Interviewer: A tryptophan sits on a helix of the target, a sigma factor from Ligilactobacillus, among other aromatic rings and positively charged side chains. A 93-residue minibinder is modelled against that surface.

The target sequence is MENQDGFKELLANDTVIYAVLKKLHITKAHNDYDDLVSEGRLLYLKAYTTNQYTGKRRFNYFFTKIYWGLLDYLRKQQRNHDDHFNC

The starting binder is MSEFDEAMEEWKKSGKGIEAVKAFINLVRVSVESDDEEDRKFFTDDFSADQLKEIIELLKDPKKNRKKLRKIFKEQGEGPAAAFDYMWGEMLN

The two are predicted to dock like this:
Amino acid sequence: MENQDGFKELLANDTVIYAVLKKLHITKAHNDYDDLVSEGRLLYLKAYTTNQYTGKRRFNYFFTKIYWGLLDYLRKQQRNHDDHFNC
Amino acid sequence: MSEFDEAMEEWKKSGKGIEAVKAFINLVRVSVESDDEEDRKFFTDDFSADQLKEIIELLKDPKKNRKKLRKIFKEQGEGPAAAFDYMWGEMLN
């Protein structure tokens, strides 16, 4: 229970993930919404290890890193898109 | 609110198309030209100093320089390339 600081910070700071999804115009109606949130959390944890900022710059740093990473993820899903849209 | 903070917010509010590209490129320019060292460092783990200078020059005509701009983003990785394509409106969600 103790020493869950990284995961507890993520739970308290997941607003940045939703802010990125908002910029990408991705809502809960999106087919991959839950996968994107989960990927955003992984990207958050990665940014946590490299971050050197505090306050507003910290939020913006995480925002940018999650933004890059989610778009990379979506690009990879687009390469698989033909399989998903064969119906 | 600093000029960098304002440029960041404008980019965050932007959608797609040339206006989103202009907003991001302006954000990079304001970052590089800022009096605040932390602002100047913000994009340096994404782009080299030479690449940042090139981005700023190419922004004078983003439509003409689209391929060159994309090449710089691609050199940093698939994520930045995807972000460029998304901002330009070529990537579907």

How do the two meet?

Designer: All structures and outcomes here come from computation, not experiment. That tryptophan, the target's Trp68, touches the binder's Phe24, Asp46 and Ala83. The binder's Trp11 lies against the target's Lys23, Phe63 and Tyr67, while binder aspartates pair with the target's Arg57, Lys65 and Arg75.

Interviewer: Each round mutates the running best binder, initially this one. Predicted gain, loss or no change from Lys12 to Phe with Arg70 to Gln?

Designer: Loss. Phe12 touches the target's Phe59, Asn60 and Phe63 but cannot keep lysine's hydrogen bond to Asn60. Gln70 removes a positive charge near the target's Arg75, which ought to help, so the contacts leave the loss partly unexplained.

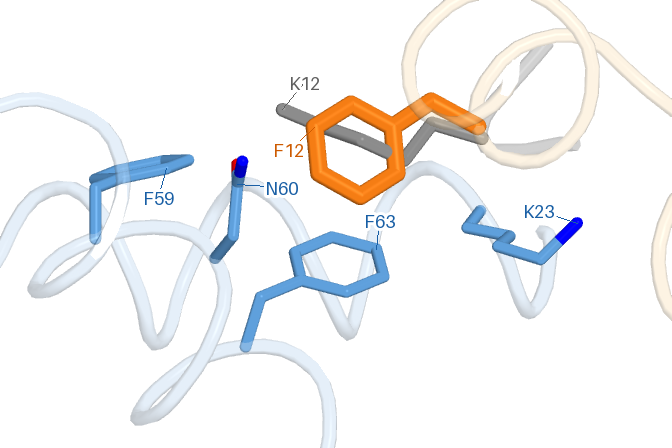
Lys12 to Phe near the target's Phe59, Asn60 and Phe63, with the old side chain gray, the new one orange and target residues blue. Dashes in these pictures mark polar contacts in a single prediction; the description keeps to bonds found in a majority of the models.

Interviewer: Rate Glu9 to Tyr with Pro80 to Trp as positive, negative or null for predicted affinity.

Designer: Strongly negative, most likely. The variant finds no reliable placement. Glu9 has no lasting target contact and Pro80 only grazes the target's Trp68, so little is given up. The new rings may simply be too bulky.

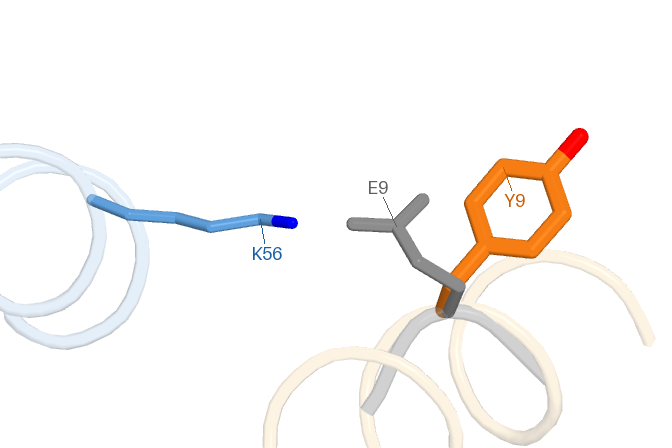
Glu9 to Tyr, overlaid on the earlier pose, by the target's Lys56.

Interviewer: Is modelled binding better after Asp5 to Ile and Trp11 to Phe, or not?

Designer: It's worse. Ile5 rests on the target's Lys56 as aspartate does. Phe11 keeps the backbone hydrogen bond to the target's Lys23 and the contact with Tyr67, but loses Phe63. The smaller ring may not span that patch.

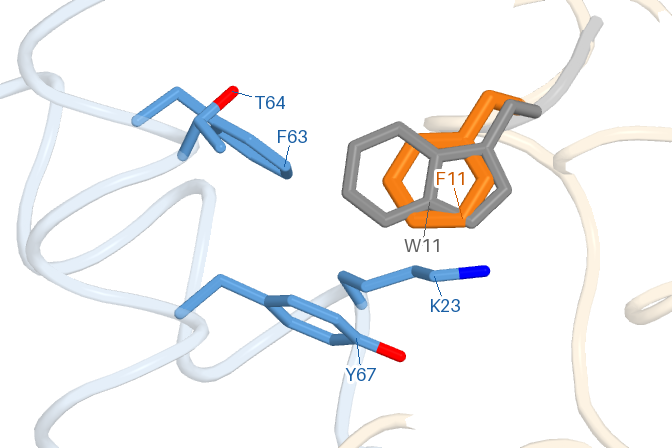
Trp11 to Phe among the target's Lys23, Phe63, Thr64 and Tyr67.

Interviewer: Tag the prediction for Glu38 to Thr with Ala83 to Phe: better, worse or tie.

Designer: Far worse, with the docking left uncertain. Glu38 lies along the target's Tyr53 and Arg57. Ala83 tucks against the target's Tyr67 and Trp68, where a phenyl ring plausibly has no room, though either mutation could be responsible.

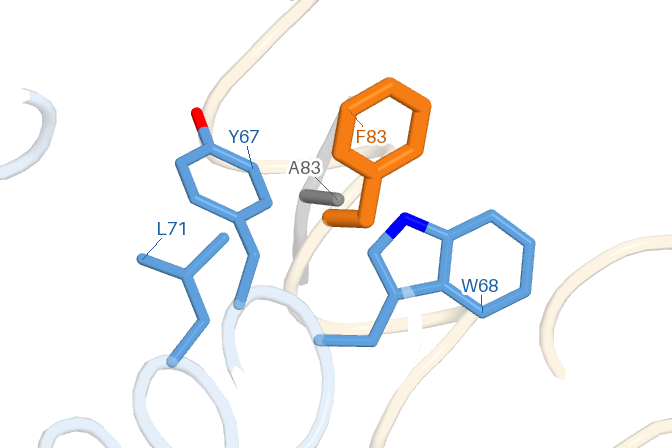
Ala83 to Phe beside the target's Tyr67, Trp68 and Leu71.

Interviewer: Do you expect gain, loss or no change from Trp11 to Glu with Phe24 to Leu?

Designer: A large loss, and no dependable complex. Both mutations remove rings that meet target rings, Trp11 at Phe63 and Tyr67, Phe24 at Trp68. A charged glutamate seems an especially poor substitute on so hydrophobic a patch.

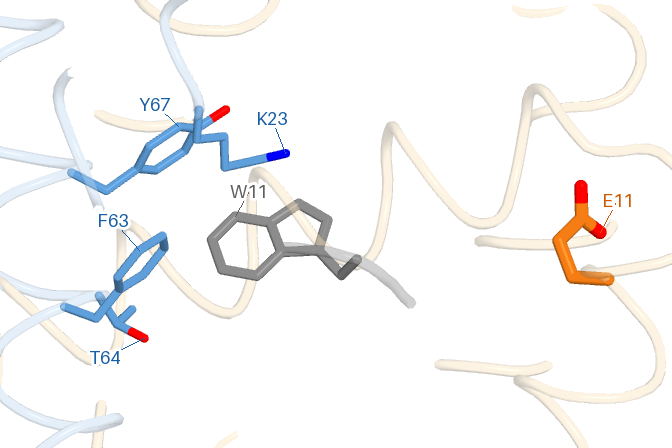
Trp11 to Glu, overlaid on the earlier pose, near the target's Lys23, Phe63 and Tyr67.

Interviewer: How does Glu38 to Leu with Arg70 to Ile rate for predicted affinity?

Designer: Null, most likely. Leu38 still covers the target's Tyr53 and Arg57, suggesting that glutamate's carbon stem supplies much of that contact. Ile70 removes the like charge near the target's Arg75, and the binder's Asp5 gains a salt bridge to Lys56, without net benefit. The starting design stays.

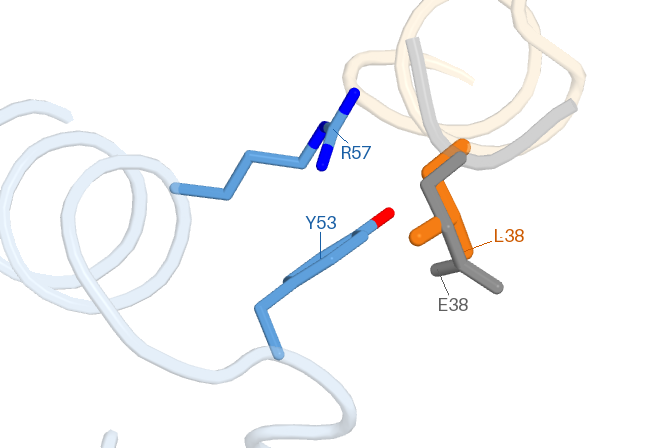
Glu38 to Leu against the target's Tyr53 and Arg57.

Interviewer: Is binding predicted to improve after Trp11 to Met and Asp36 to Trp?

Designer: No, it's much worse, and the binder has no settled position. Methionine is hydrophobic but lacks tryptophan's broad, flat face, while Trp36 cannot replace aspartate's salt bridge to the target's Arg57. Both could matter.

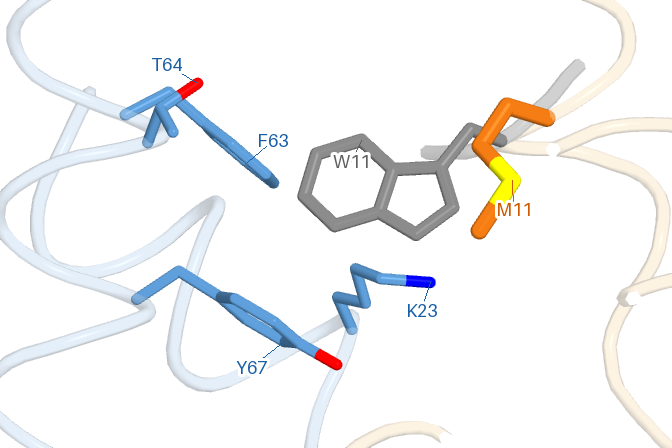
Trp11 to Met, overlaid on the earlier pose, near the target's Lys23, Phe63 and Tyr67.

Interviewer: Better, worse or tie in the model for Trp11 to Tyr with Leu92 to Asn?

Designer: Worse. Tyr11 gains a hydrogen bond to the target's Trp68 but misses Phe63, as phenylalanine does, and the binder's Asp46 loses its own bond to Trp68. Leu92 hardly reaches the target and Asn92 makes no stable contact, so I suspect position 11.

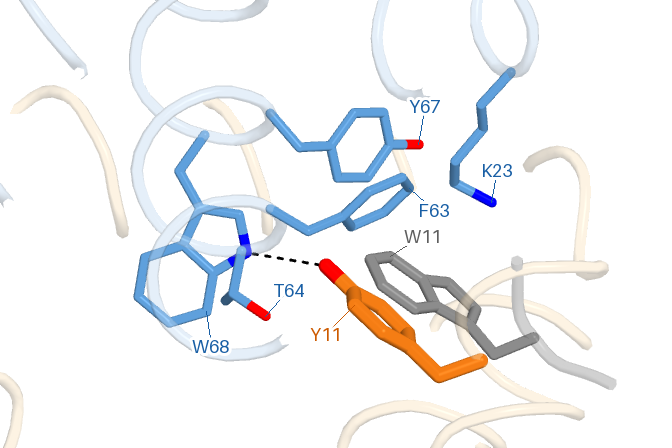
Trp11 to Tyr among the target's Lys23, Phe63, Tyr67 and Trp68.

Interviewer: Computed gain, loss or no change from Asp5 to Asn with Phe42 to Leu?

Designer: A heavy loss, with no trustworthy pose. Asp5 touches the target's Lys56, and asparagine keeps its shape without its charge. Phe42 lies on the target's Asn60 and Tyr61, where leucine would offer less surface, perhaps the greater cost.

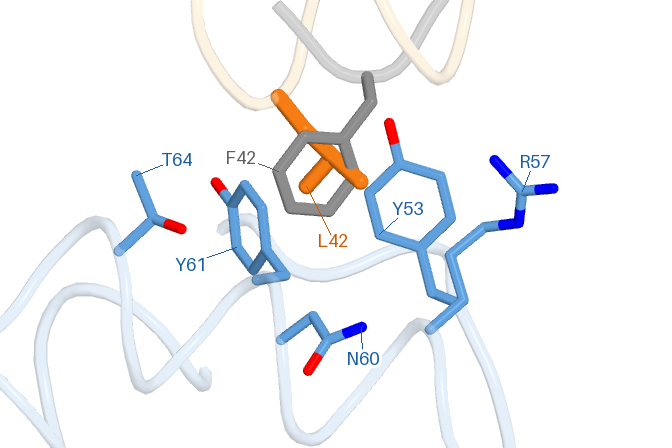
Phe42 to Leu near the target's Tyr53, Arg57, Asn60 and Tyr61.

Interviewer: Rate the expected effect on affinity of Asp39 to Gln with Asp85 to Leu.

Designer: Very negative, most likely. The model cannot place this variant convincingly. Asp39 forms a salt bridge with the target's Arg57, and Asp85 with its Arg75. Neutral replacements can form neither, so charge pairing probably helps hold the binder in place.

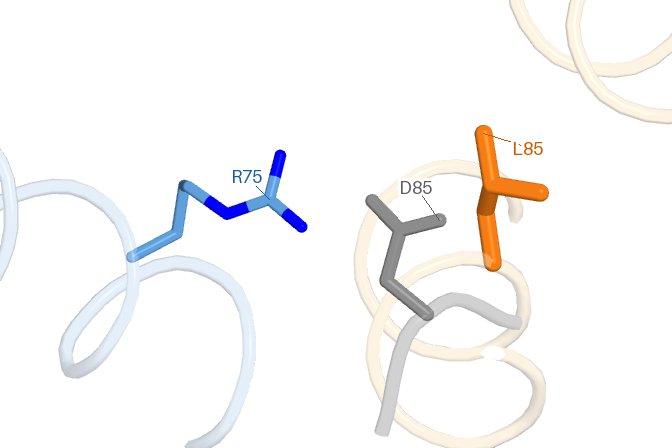
Asp85 to Leu, overlaid on the earlier pose, by the target's Arg75.

Interviewer: Is predicted binding better after Met8 to Tyr and Tyr86 to Phe, or not?

Designer: Better, yes, and both carry forward. Met8 touches only the target's Asn60. Tyr8 adds packing on Phe63 and hydrogen bonds to the Asn60 backbone and Thr64, although the binder's Lys12 loses its bond to Asn60. Phe86 gives up a hydrogen bond to the target's Leu24 backbone, keeps touching Leu24 and Leu71, and adds Tyr67. Both seem to suit their surroundings, and the credit can't be divided.

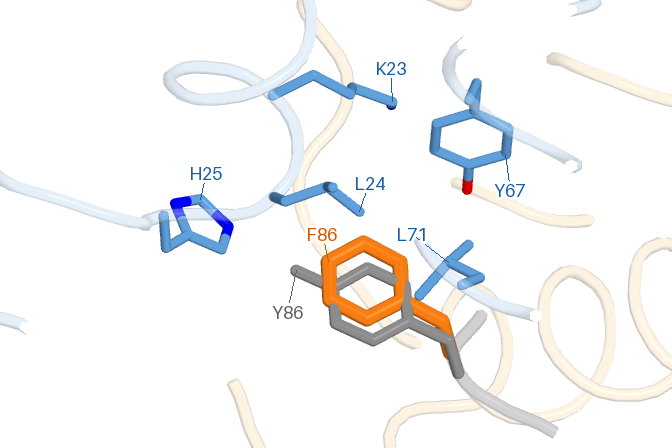
Tyr86 to Phe among the target's Leu24, Tyr67 and Leu71.

Interviewer: Against that new running best, how would you tag the prediction for Tyr8 to Leu with Gly15 to Trp?

Designer: Worse. Leu8 keeps contact with the target's Asn60 but loses Phe63 and tyrosine's hydrogen bonds. Gly15 scarcely meets the target's Lys23, whereas Trp15 spreads over Lys23, Leu24 and His25. That extra surface apparently doesn't compensate.

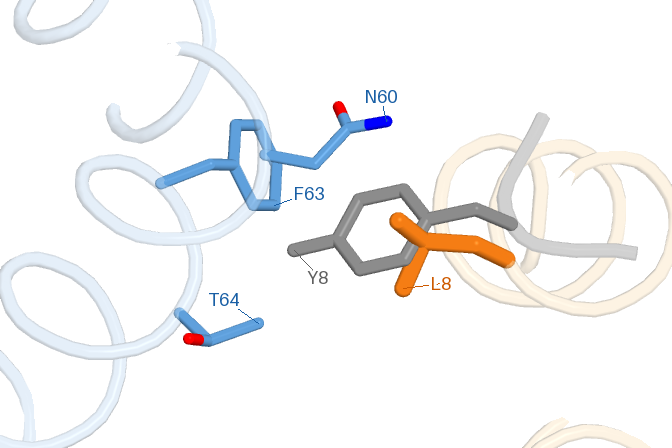
Tyr8 to Leu near the target's Asn60, Phe63 and Thr64.

Interviewer: Predicted gain, loss or no change from Phe4 to Leu with Phe24 to Tyr?

Designer: A large loss, leaving the arrangement in doubt. Phe4 only brushes the target's Arg57, though it may support the binder's fold. Phe24 meets the target's Trp68, where an added hydroxyl might be hard to bury. The contacts don't settle it.

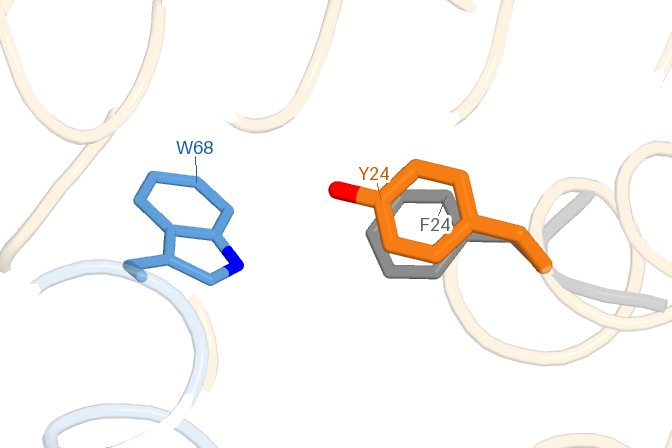
Phe24 to Tyr beside the target's Trp68.

Interviewer: Positive, negative or null for modelled affinity: Phe24 to Leu with Glu38 to Arg?

Designer: Negative, most likely. The binder's Leu24 no longer holds contact with the target's Trp68. Arg38 touches the target's Tyr53 and makes a backbone hydrogen bond to it, but brings positive charge beside Arg57. Lost packing and repulsion are both plausible causes.

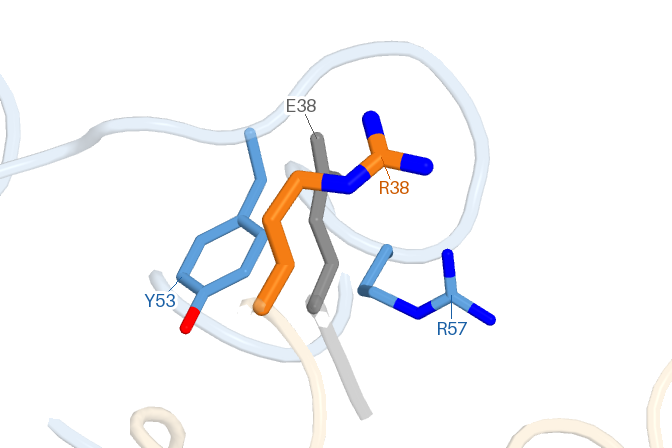
Glu38 to Arg by the target's Tyr53 and Arg57.

Interviewer: Is binding expected to be better after Tyr8 to Leu and Phe42 to Ile?

Designer: No, far worse, without a credible docked structure. Tyr8's hydrogen bonds go, along with the Phe42 ring, which in the running best spans the target's Tyr53, Arg57, Asn60 and Tyr61. The earlier Leu8 variant still docks, which casts suspicion on position 42.

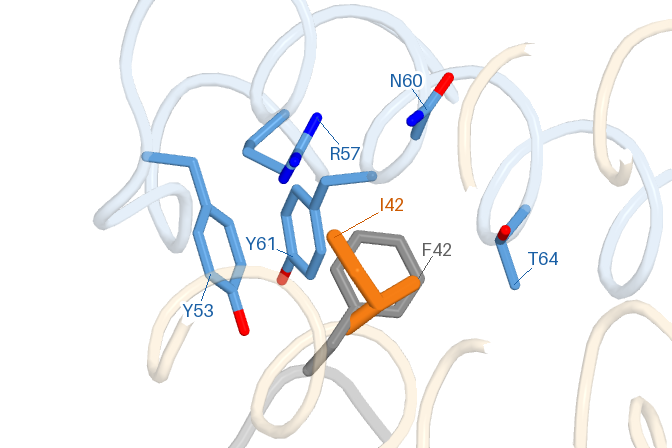
Phe42 to Ile near the target's Tyr53, Arg57, Asn60 and Tyr61.

Interviewer: Tag the Pro80 to Met and Leu92 to Asn variant as a predicted better, worse or tie.

Designer: Better, so both join the running best. Met80 settles against the target's Trp68, which proline only skims. A flexible chain may fit where the earlier tryptophan perhaps could not. Position 92 has no lasting contact before or after, so Met80 is the likelier contributor, though it isn't tested alone.

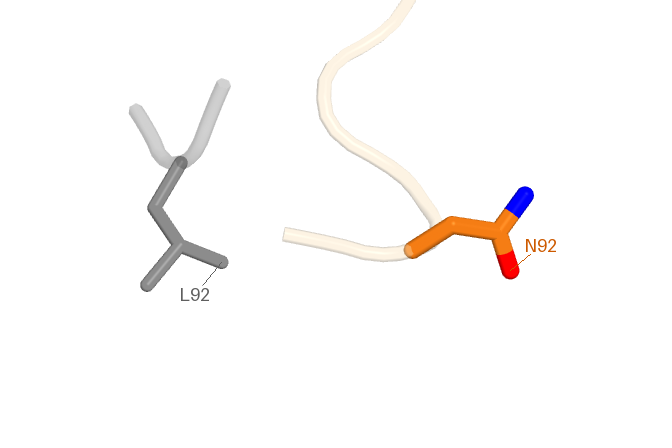
Leu92 to Asn, with the old binder overlaid on the new pose and no target residue near enough to draw.

Interviewer: Computed gain, loss or no change from Glu38 to Asp with Met91 to Asn?

Designer: Gain, and both are kept. Asp38 retains the packing on the target's Tyr53 and Arg57, and the salt bridge to Arg57, that glutamate has by this stage. Neither Met91 nor Asn91 steadily touches the target here. Elsewhere, the binder's Arg70 is no longer close to the target's Arg75, and the binder's Glu78 now rests on it. The mutated residues' own contacts don't explain the gain.

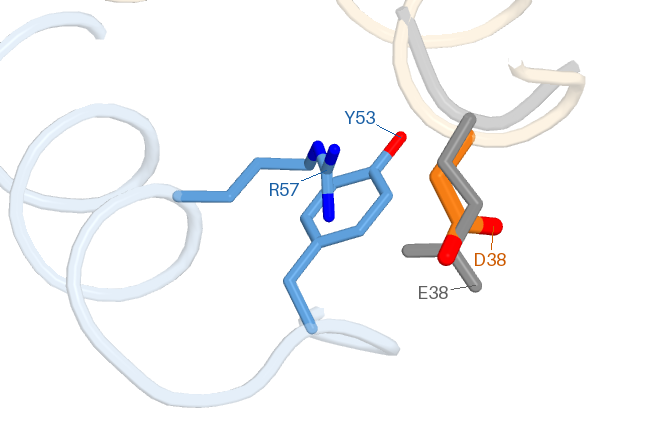
Glu38 to Asp against the target's Tyr53 and Arg57.

Interviewer: Which design comes out best overall?

Designer: That one, with Tyr8, Asp38, Met80, Phe86, Asn91 and Asn92. It is predicted to bind far better than the start, through a confidently modelled interface.

Its sequence is MSEFDEAYEEWKKSGKGIEAVKAFINLVRVSVESDDEDDRKFFTDDFSADQLKEIIELLKDPKKNRKKLRKIFKEQGEGMAAAFDFMWGENNN

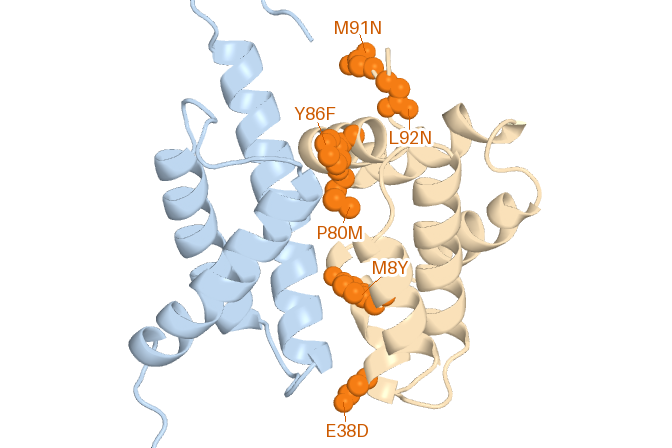
The whole final complex, target pale blue and binder pale orange, with side chains that differ from the start as orange spheres.

Interviewer: What does this target want from a binder?

Designer: The predictions favor rings on its aromatic and hydrophobic patches, though mutations come in pairs, so single positions are judged by inference. Keep the binder's Trp11 across the target's Lys23, Phe63 and Tyr67, Phe24 on Trp68, and Phe42 between Tyr53 and Tyr61. Binder Tyr8 supplies packing and hydrogen bonds around the target's Asn60 and Thr64, Phe86 suits Leu24, Tyr67 and Leu71, and flexible Met80 and small Ala83 fit beside Trp68.

They also favor acids facing the target's positive charges: binder aspartates 36, 38 and 39 at Arg57, and 45 and 46 at Lys65. Variants fare worse when they shrink the key rings, add a hydroxyl at binder position 24, put large rings at 80 or 83, strip the charge from 36, 39 or 85, or set a positive side chain beside the target's Arg57.